Edits to a minibinder against the nucleotide binding protein PINc

The target was the nucleotide binding protein PINc from Methanolacinia petrolearia.

Target sequence: MKRKIVTDSTFFFTDLPLDGDLIVPSAVFEELKDLNSKMRFEKYRESGLIVTGPDRKSVEEVKKAATKSGDISVLSATDIDVAALAYETGAAVATDDFALSNTAQHMGIEVIPLQQRAAKKKKWRYRCTGCGRYYSEPGICEVCGLEIKRKVK

Starting binder sequence: DNDDDDDAKELKEYLLRLFKIMERILEELIEEAKKTGDDEGYEEYKKWLKQFKSLEKEVKNPDFLTKEELRILIKMVRRQIEEFNELLRRRLQ

Computed backbone of the complex, before any changes:
Amino acid sequence: MKRKIVTDSTFFFTDLPLDGDLIVPSAVFEELKDLNSKMRFEKYRESGLIVTGPDRKSVEEVKKAATKSGDISVLSATDIDVAALAYETGAAVATDDFALSNTAQHMGIEVIPLQQRAAKKKKWRYRCTGCGRYYSEPGICEVCGLEIKRKVK
Amino acid sequence: DNDDDDDAKELKEYLLRLFKIMERILEELIEEAKKTGDDEGYEEYKKWLKQFKSLEKEVKNPDFLTKEELRILIKMVRRQIEEFNELLRRRLQ
Repeated sequence: MKRKIVTDSTFFFTDLPLDGDLIVPSAVFEELKDLNSKMRFEKYRESGLIVTGPDRKSVEEVKKAATKSGDISVLSATDIDVAALAYETGAAVATDDFALSNTAQHMGIEVIPLQQRAAKKKKWRYRCTGCGRYYSEPGICEVCGLEIKRKVK
Repeated sequence: DNDDDDDAKELKEYLLRLFKIMERILEELIEEAKKTGDDEGYEEYKKWLKQFKSLEKEVKNPDFLTKEELRILIKMVRRQIEEFNELLRRRLQ
């Protein structure tokens, strides 16, 4: 039996997995700006990814919590939906966004850092010349398709 | 029976038609962004157009994708067409 995890568009930027049943807000597909991320999303949709929107009451609870925590002005609509979905489903939130993480914690929602997956795998020594993402090996960037080169000190 | 190769050919032909539709929509979005001074949109839509044109060339490769991968790609492309059509409609009103 797998836990439920709500995540956002950043999960789809790499092939790094999450162990759980994934839920995402409806807007995530349109937020993905490259073919590789879009294809990863669609493969997950074929494998049981739940794409949905939160109810209005849950959104209001998130806005209350974010106002109290001081994060309301920096959360995107998608971030609010992520927290609201986790609130109403009892799911954890997978994110590296500080404001979303802080808001979720104020609501008693478990937060799973996405960067923890990368740290467990390898130290990053290479960087995409286009988007600046870090990688453990040289090659072609999974996100933007440009060359990944060794990052010198 | 022996129709699996014909099915993949039909999927590729359908996908190529979708790419032409996508390219037309993107060219309209690029022109609209240019006319309205939307520099971020202009660069974004040009990047998308380049990506789809590159993918169109790869479809002709016999080893491009499995039949299941082609079906998934077709679903993704259709969703993206719907998204760009919706965006174009809103920008033109």

All structures and effects on binding described here were computed, not measured.

1. The first candidate combined E69M and I72F in helix 3 of the starting binder, the initial template. Glu69 had grazed target Met39 and Lys43, while Ile72 had packed against both and against Glu42 and Glu46. Predicted binding was greatly reduced. No reliable complex emerged; the phenyl ring may have been too bulky, but the edits could not be separated.

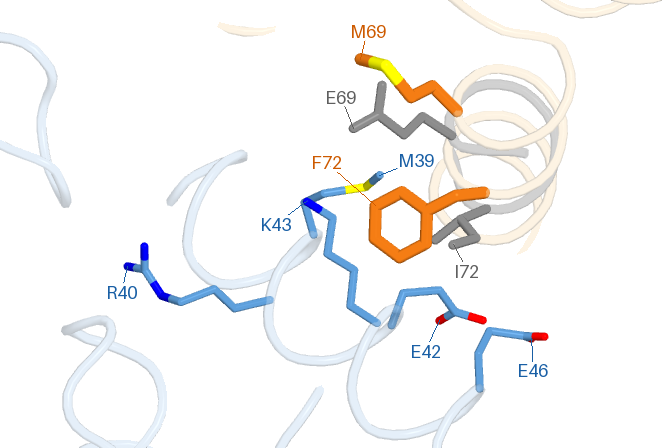
I72F and E69M overlaid on the earlier pose near target Met39, Glu42, Lys43 and Glu46, with old side chains gray, new ones orange and target residues blue. Throughout, dashed lines are the polar contacts of just the one model drawn; some don't hold up in repeat predictions, and the text doesn't count them.

2. E69Y and L73W replaced binder Glu69, at the edge of the contact, and Leu73, which had rested on target Met39. The modelled interface deteriorated. Both new rings lay against Met39, suggesting that extra aromatic bulk did not make for a better fit.

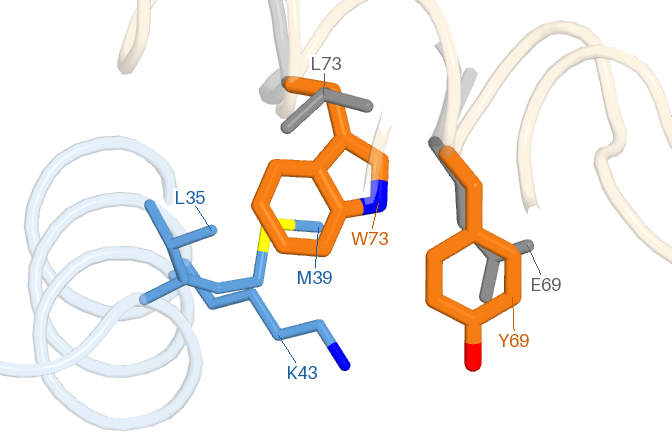
E69Y and L73W near target Leu35, Met39 and Lys43.

3. F52L and Q80F altered binder Phe52, which had packed from helix 2 against target Leu35, and Gln80, which had hydrogen-bonded from helix 3 to target Lys38. The pair was expected to reduce affinity sharply. The binder could not be placed with confidence; lost packing, the missing hydrogen bond or both may have been responsible.

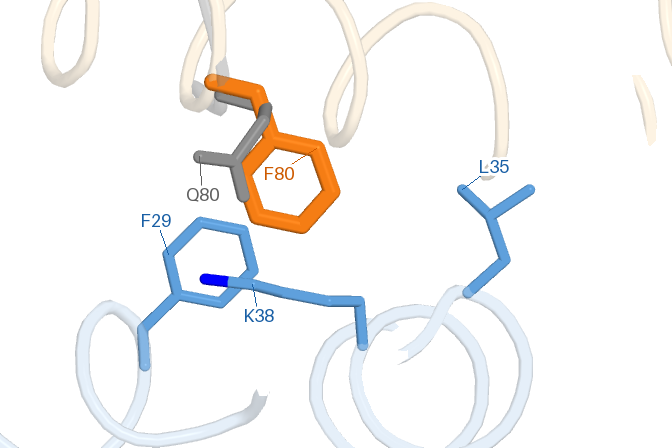
Q80F overlaid on the earlier pose near target Phe29, Leu35 and Lys38.

4. P62R changed a binder loop proline that had made no consistent contact with the target. The modelled interface improved greatly, and this candidate became the template. Arg62 packed against target Leu35 and hydrogen-bonded to Asn36. The binder also shifted: its Trp48 moved from target Lys33 and Asp34 to Phe29 and Glu30, its Gln51 bonded to the Glu30 backbone, and its Glu44 lost a salt bridge to Lys33. The gain may have come from both arginine's reach and this new seating.

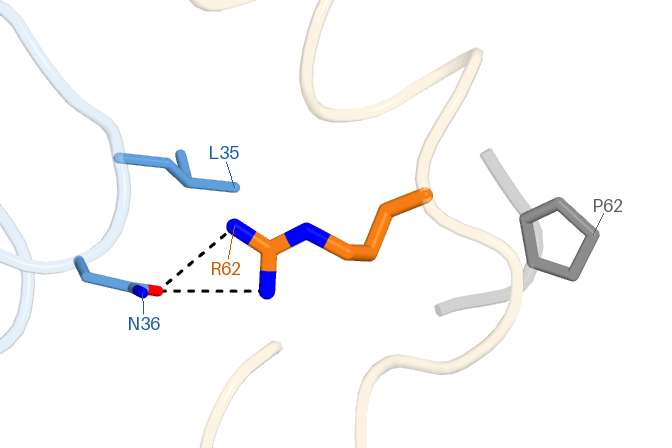
P62R near target Leu35 and Asn36, with the old binder overlaid on the new pose.

5. R62K was paired with E68L in helix 3. Binder Arg62 had engaged target Leu35 and Asn36, whereas Glu68 had only brushed target Lys43. Predicted binding fell steeply. Lys62 kept the Leu35 contact but not the Asn36 bond, and Leu68 met target Leu146, outside the main site. Binder Trp48 left target Phe29, and Gln51 lost its bonds to the target's Glu30 backbone and Lys38. Lysine may have been a poor substitute for arginine's guanidinium group, although E68L could also have contributed.

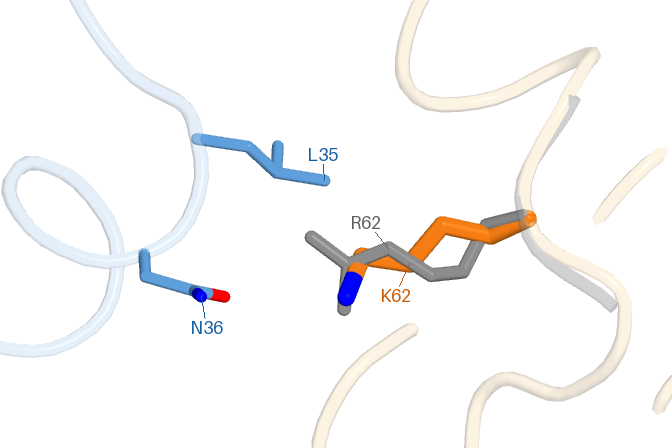
R62K near target Leu35 and Asn36, with the old binder overlaid on the new pose.

6. L65Y replaced a binder loop leucine that had scarcely reached target Leu35. The modelled interface deteriorated markedly. Tyr65 made no closer contact, and the binder lost Trp48 packing on target Phe29, along with hydrogen bonds from Gln51 to target Lys38 and from Glu58 to the Leu35 backbone. The polar hydroxyl may have been hard to accommodate near a hydrophobic side chain.

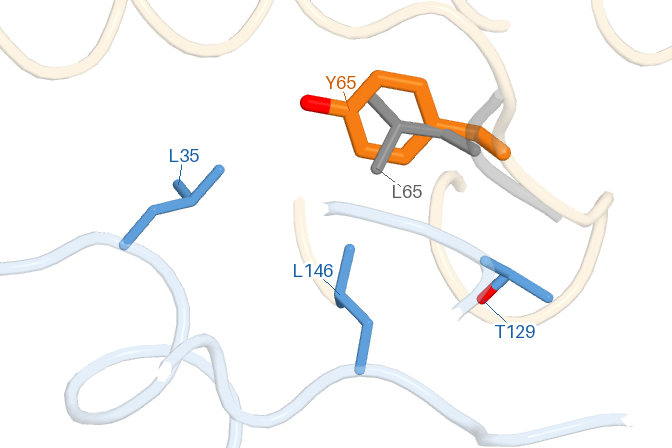
L65Y with target Leu35, Thr129 and Leu146, the old binder overlaid on the new pose.

7. L65F changed the same binder leucine at the fringe of target Leu35. The edit was expected to enhance affinity and was carried into the template. Phe65 packed properly against Leu35, apparently closing a gap. Because tyrosine differs only by its hydroxyl, the comparison suggested a preference for a wholly nonpolar ring.

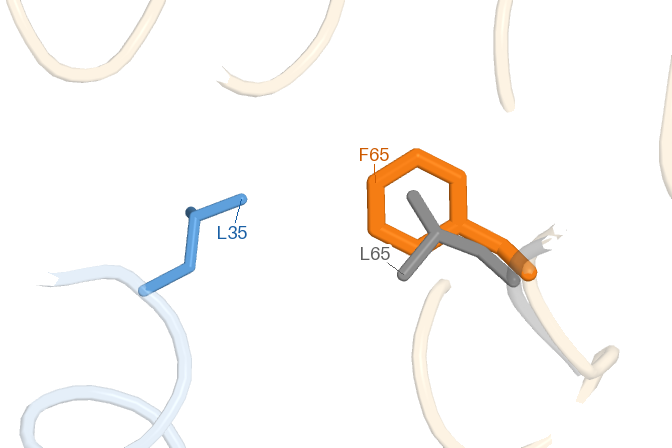
L65F beside target Leu35.

8. Q51I removed the helix 2 glutamine that had hydrogen-bonded to the target's Glu30 backbone and Lys38. A large reduction in binding was predicted. Ile51 rested on target Lys33, binder Trp48 lost target Phe29, and binder Glu44 approached the like-charged target Glu30. Isoleucine's side chain cannot form hydrogen bonds, and those of glutamine had probably held this helix in position.

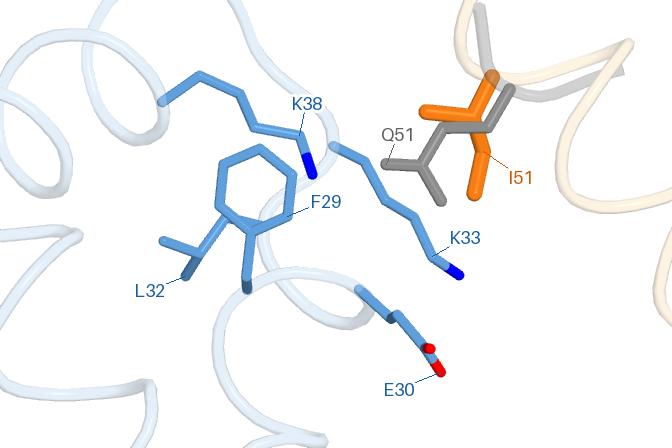
Q51I among target Phe29, Glu30, Leu32, Lys33 and Lys38.

9. M76V shortened the helix 3 methionine that had packed against target Phe29, Lys38 and Glu42. Predicted binding was severely reduced. No dependable binding arrangement was found. Valine, short and β-branched, probably could not span the space filled by the long, flexible methionine.

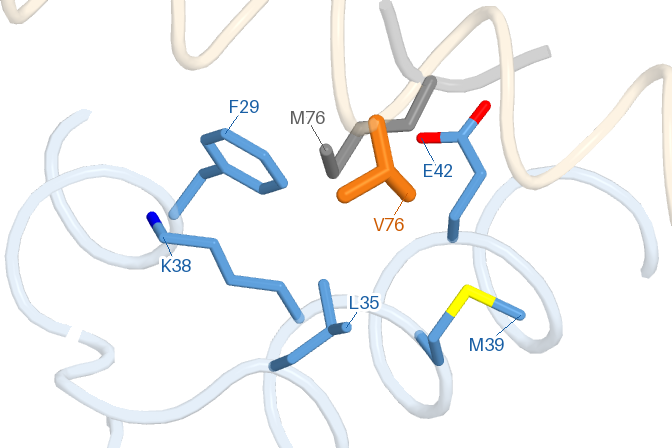
M76V near target Phe29, Leu35, Lys38, Met39 and Glu42.

10. I72R put a charge in place of binder Ile72, which had lain against target Met39, Glu42 and Lys43. This was expected to reduce affinity greatly. The complex could not be modelled confidently. Despite nearby target glutamates, the position seemed to need compact hydrophobic packing, and arginine may also have been repelled by Lys43.

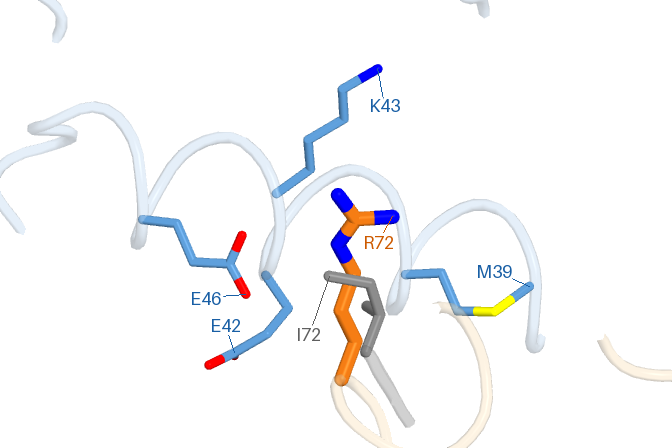
I72R near target Met39, Glu42, Lys43 and Glu46.

11. W48Q and V59A reduced two side chains of binder helix 2. Trp48 had covered target Phe29 and Glu30, and Val59 had packed on target Leu35. Predicted binding was essentially unchanged, and the template was kept. Gln48 and Ala59 only grazed Glu30 and Leu35, respectively, and binder Gln51 lost its bond to target Lys38. The contacts did not explain why these losses were tolerated.

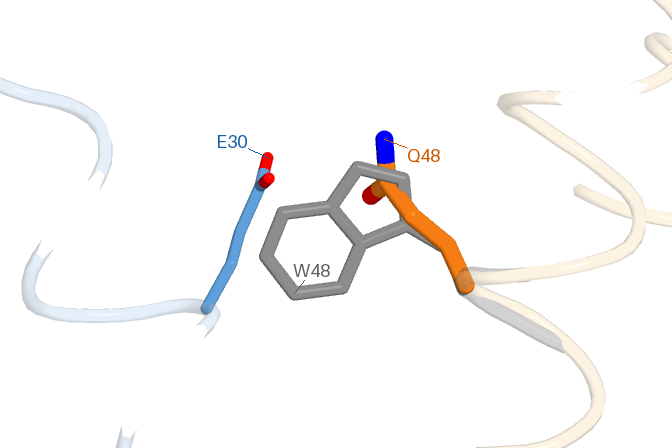
W48Q near target Glu30, with the old binder overlaid on the new pose.

12. K47R and I72L were two conservative edits. Binder Lys47, in helix 2, had made marginal contact with target Glu30, and Ile72 had packed on target Met39, Glu42 and Lys43. The modelled interface improved, so both entered the template. Arg47 formed a salt bridge with Glu30, Leu72 kept all three contacts, and binder Lys75 gained packing on Glu42. Either the ion pair or leucine's different branching could have helped; neither edit was tested alone.

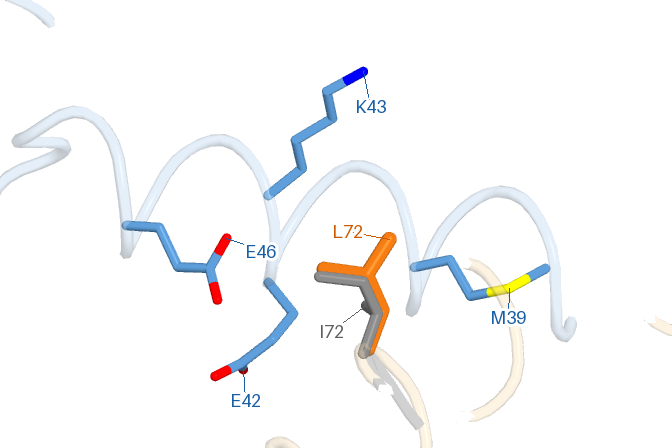
I72L against target Met39, Glu42, Lys43 and Glu46.

13. L73Y enlarged binder Leu73, which in this template touched both target Leu35 and Met39. Affinity was expected to drop substantially. Tyr73 retained only Met39, and the binder shifted, breaking the Arg47 salt bridge to target Glu30 and moving Trp48 from target Phe29 and Glu30 to Leu32 and Lys33. The ring was probably too large for this seating.

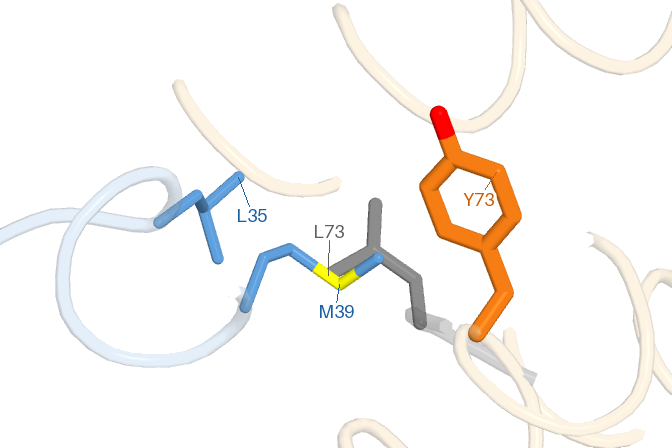
L73Y near target Leu35 and Met39.

14. L55S replaced the helix 2 leucine that had packed against target Asp34, Leu35 and Lys38. The modelled interface was about as good as before, and the edit was not retained. Ser55 only skimmed target Lys33, Leu35 and Lys38, suggesting that the leucine had contributed less than its contacts implied.

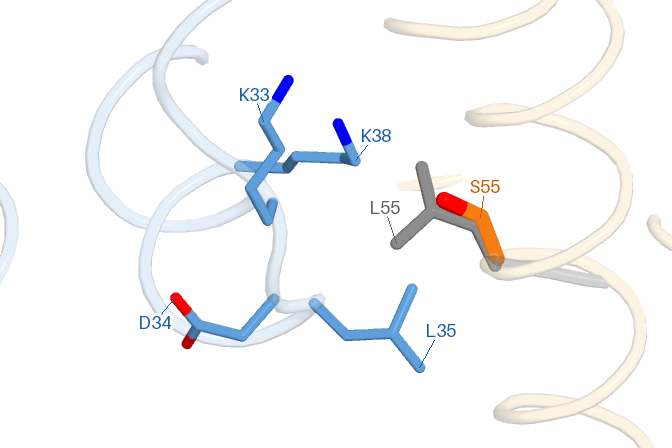
L55S near target Lys33, Asp34, Leu35 and Lys38.

15. E58R and V59A changed adjacent helix 2 residues that had both packed on target Leu35. The modelled interface deteriorated sharply. Both left Leu35, and Arg58 grazed the target's distant Ile140 to Gly145 segment. In the shifted complex, binder Arg47 lost its salt bridge to target Glu30, and Trp48 returned to target Lys33 and Asp34. The charge reversal was a plausible cause, but this pair did not isolate it.

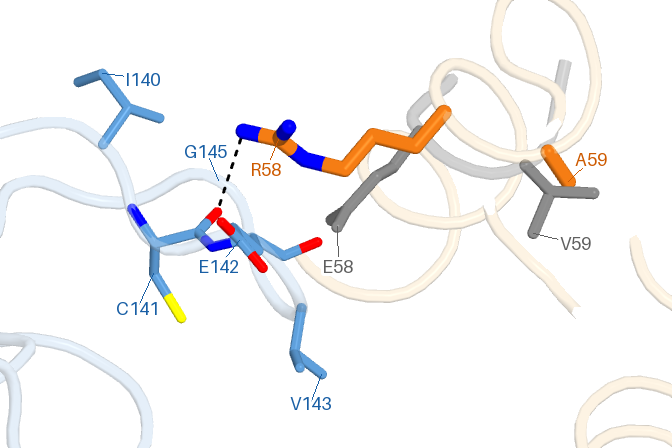
E58R and V59A with target Ile140, Cys141, Glu142, Val143 and Gly145, the old binder overlaid on the new pose.

16. L73F placed a phenyl ring where binder Leu73 had contacted target Leu35 and Met39. Predicted binding was much reduced. Phe73 kept both contacts, but along helix 3, Arg71 lost its salt bridge to target Glu46, Leu72 left target Met39, and Lys75 stopped packing on target Glu42. With or without a hydroxyl, a ring here seemed to disturb the binder's fit.

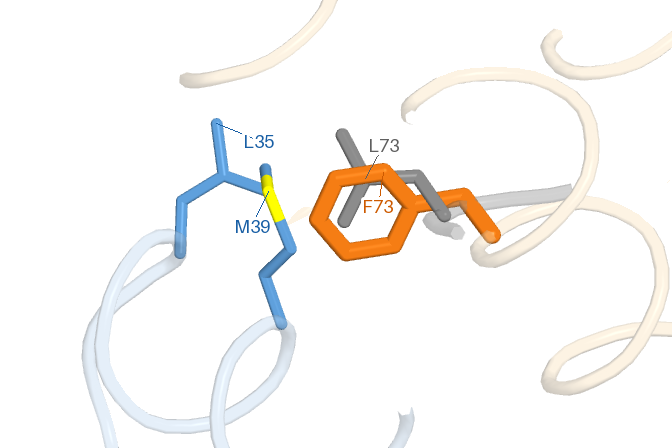
L73F against target Leu35 and Met39.

17. V59A alone trimmed the binder valine that had packed on target Leu35. No appreciable change in affinity was predicted, and the template stood. Ala59 touched Leu35 only lightly, while binder Glu58 gained a hydrogen bond to its backbone. This tolerance implicated E58R, alone or in combination, in the decline of candidate 15.

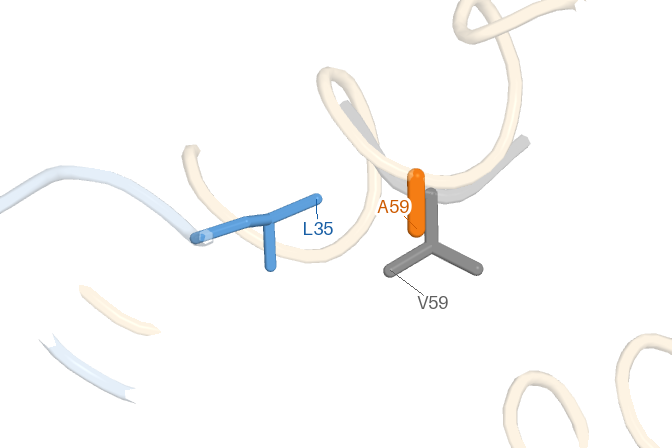
V59A beside target Leu35.

The best design was candidate 12, carrying K47R, P62R, L65F and I72L. Its interface was modelled with confidence, and its predicted binding was far better than that of the starting binder.

Final binder sequence: DNDDDDDAKELKEYLLRLFKIMERILEELIEEAKKTGDDEGYEEYKRWLKQFKSLEKEVKNRDFFTKEELRLLIKMVRRQIEEFNELLRRRLQ

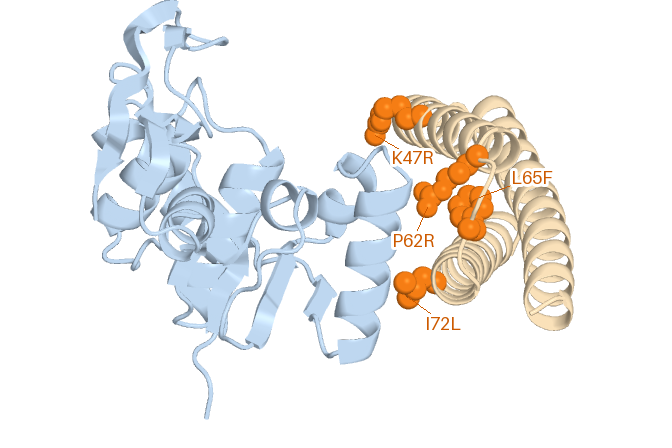
The final complex, with the target pale blue, the binder pale orange and side chains that differed from the start as orange spheres.

Overall, the predictions favored closely fitted hydrophobic side chains over target Phe29, Leu35 and Met39: phenylalanine at binder position 65, leucine or isoleucine at 72, leucine at 73 and a long methionine at 76. Around these, they favored binder Gln51 hydrogen-bonding to the target's Glu30 backbone and Lys38. The best model also paired basic binder residues with target glutamates: Arg47 with Glu30, Arg71 and Lys75 with Glu46, and Arg79 with Glu42. Arginine at binder position 62 brought the largest predicted gain, although it was not among the final model's main contacts.

Binder positions 55 and 59 tolerated smaller side chains, as did 48 when edited with 59. The predictions disfavored aromatic rings at 73, tyrosine at 65, arginine at 72, valine at 76 and isoleucine at 51, and, less conclusively because of accompanying edits, phenylalanine at 72 or 80, lysine at 62 and arginine at 58.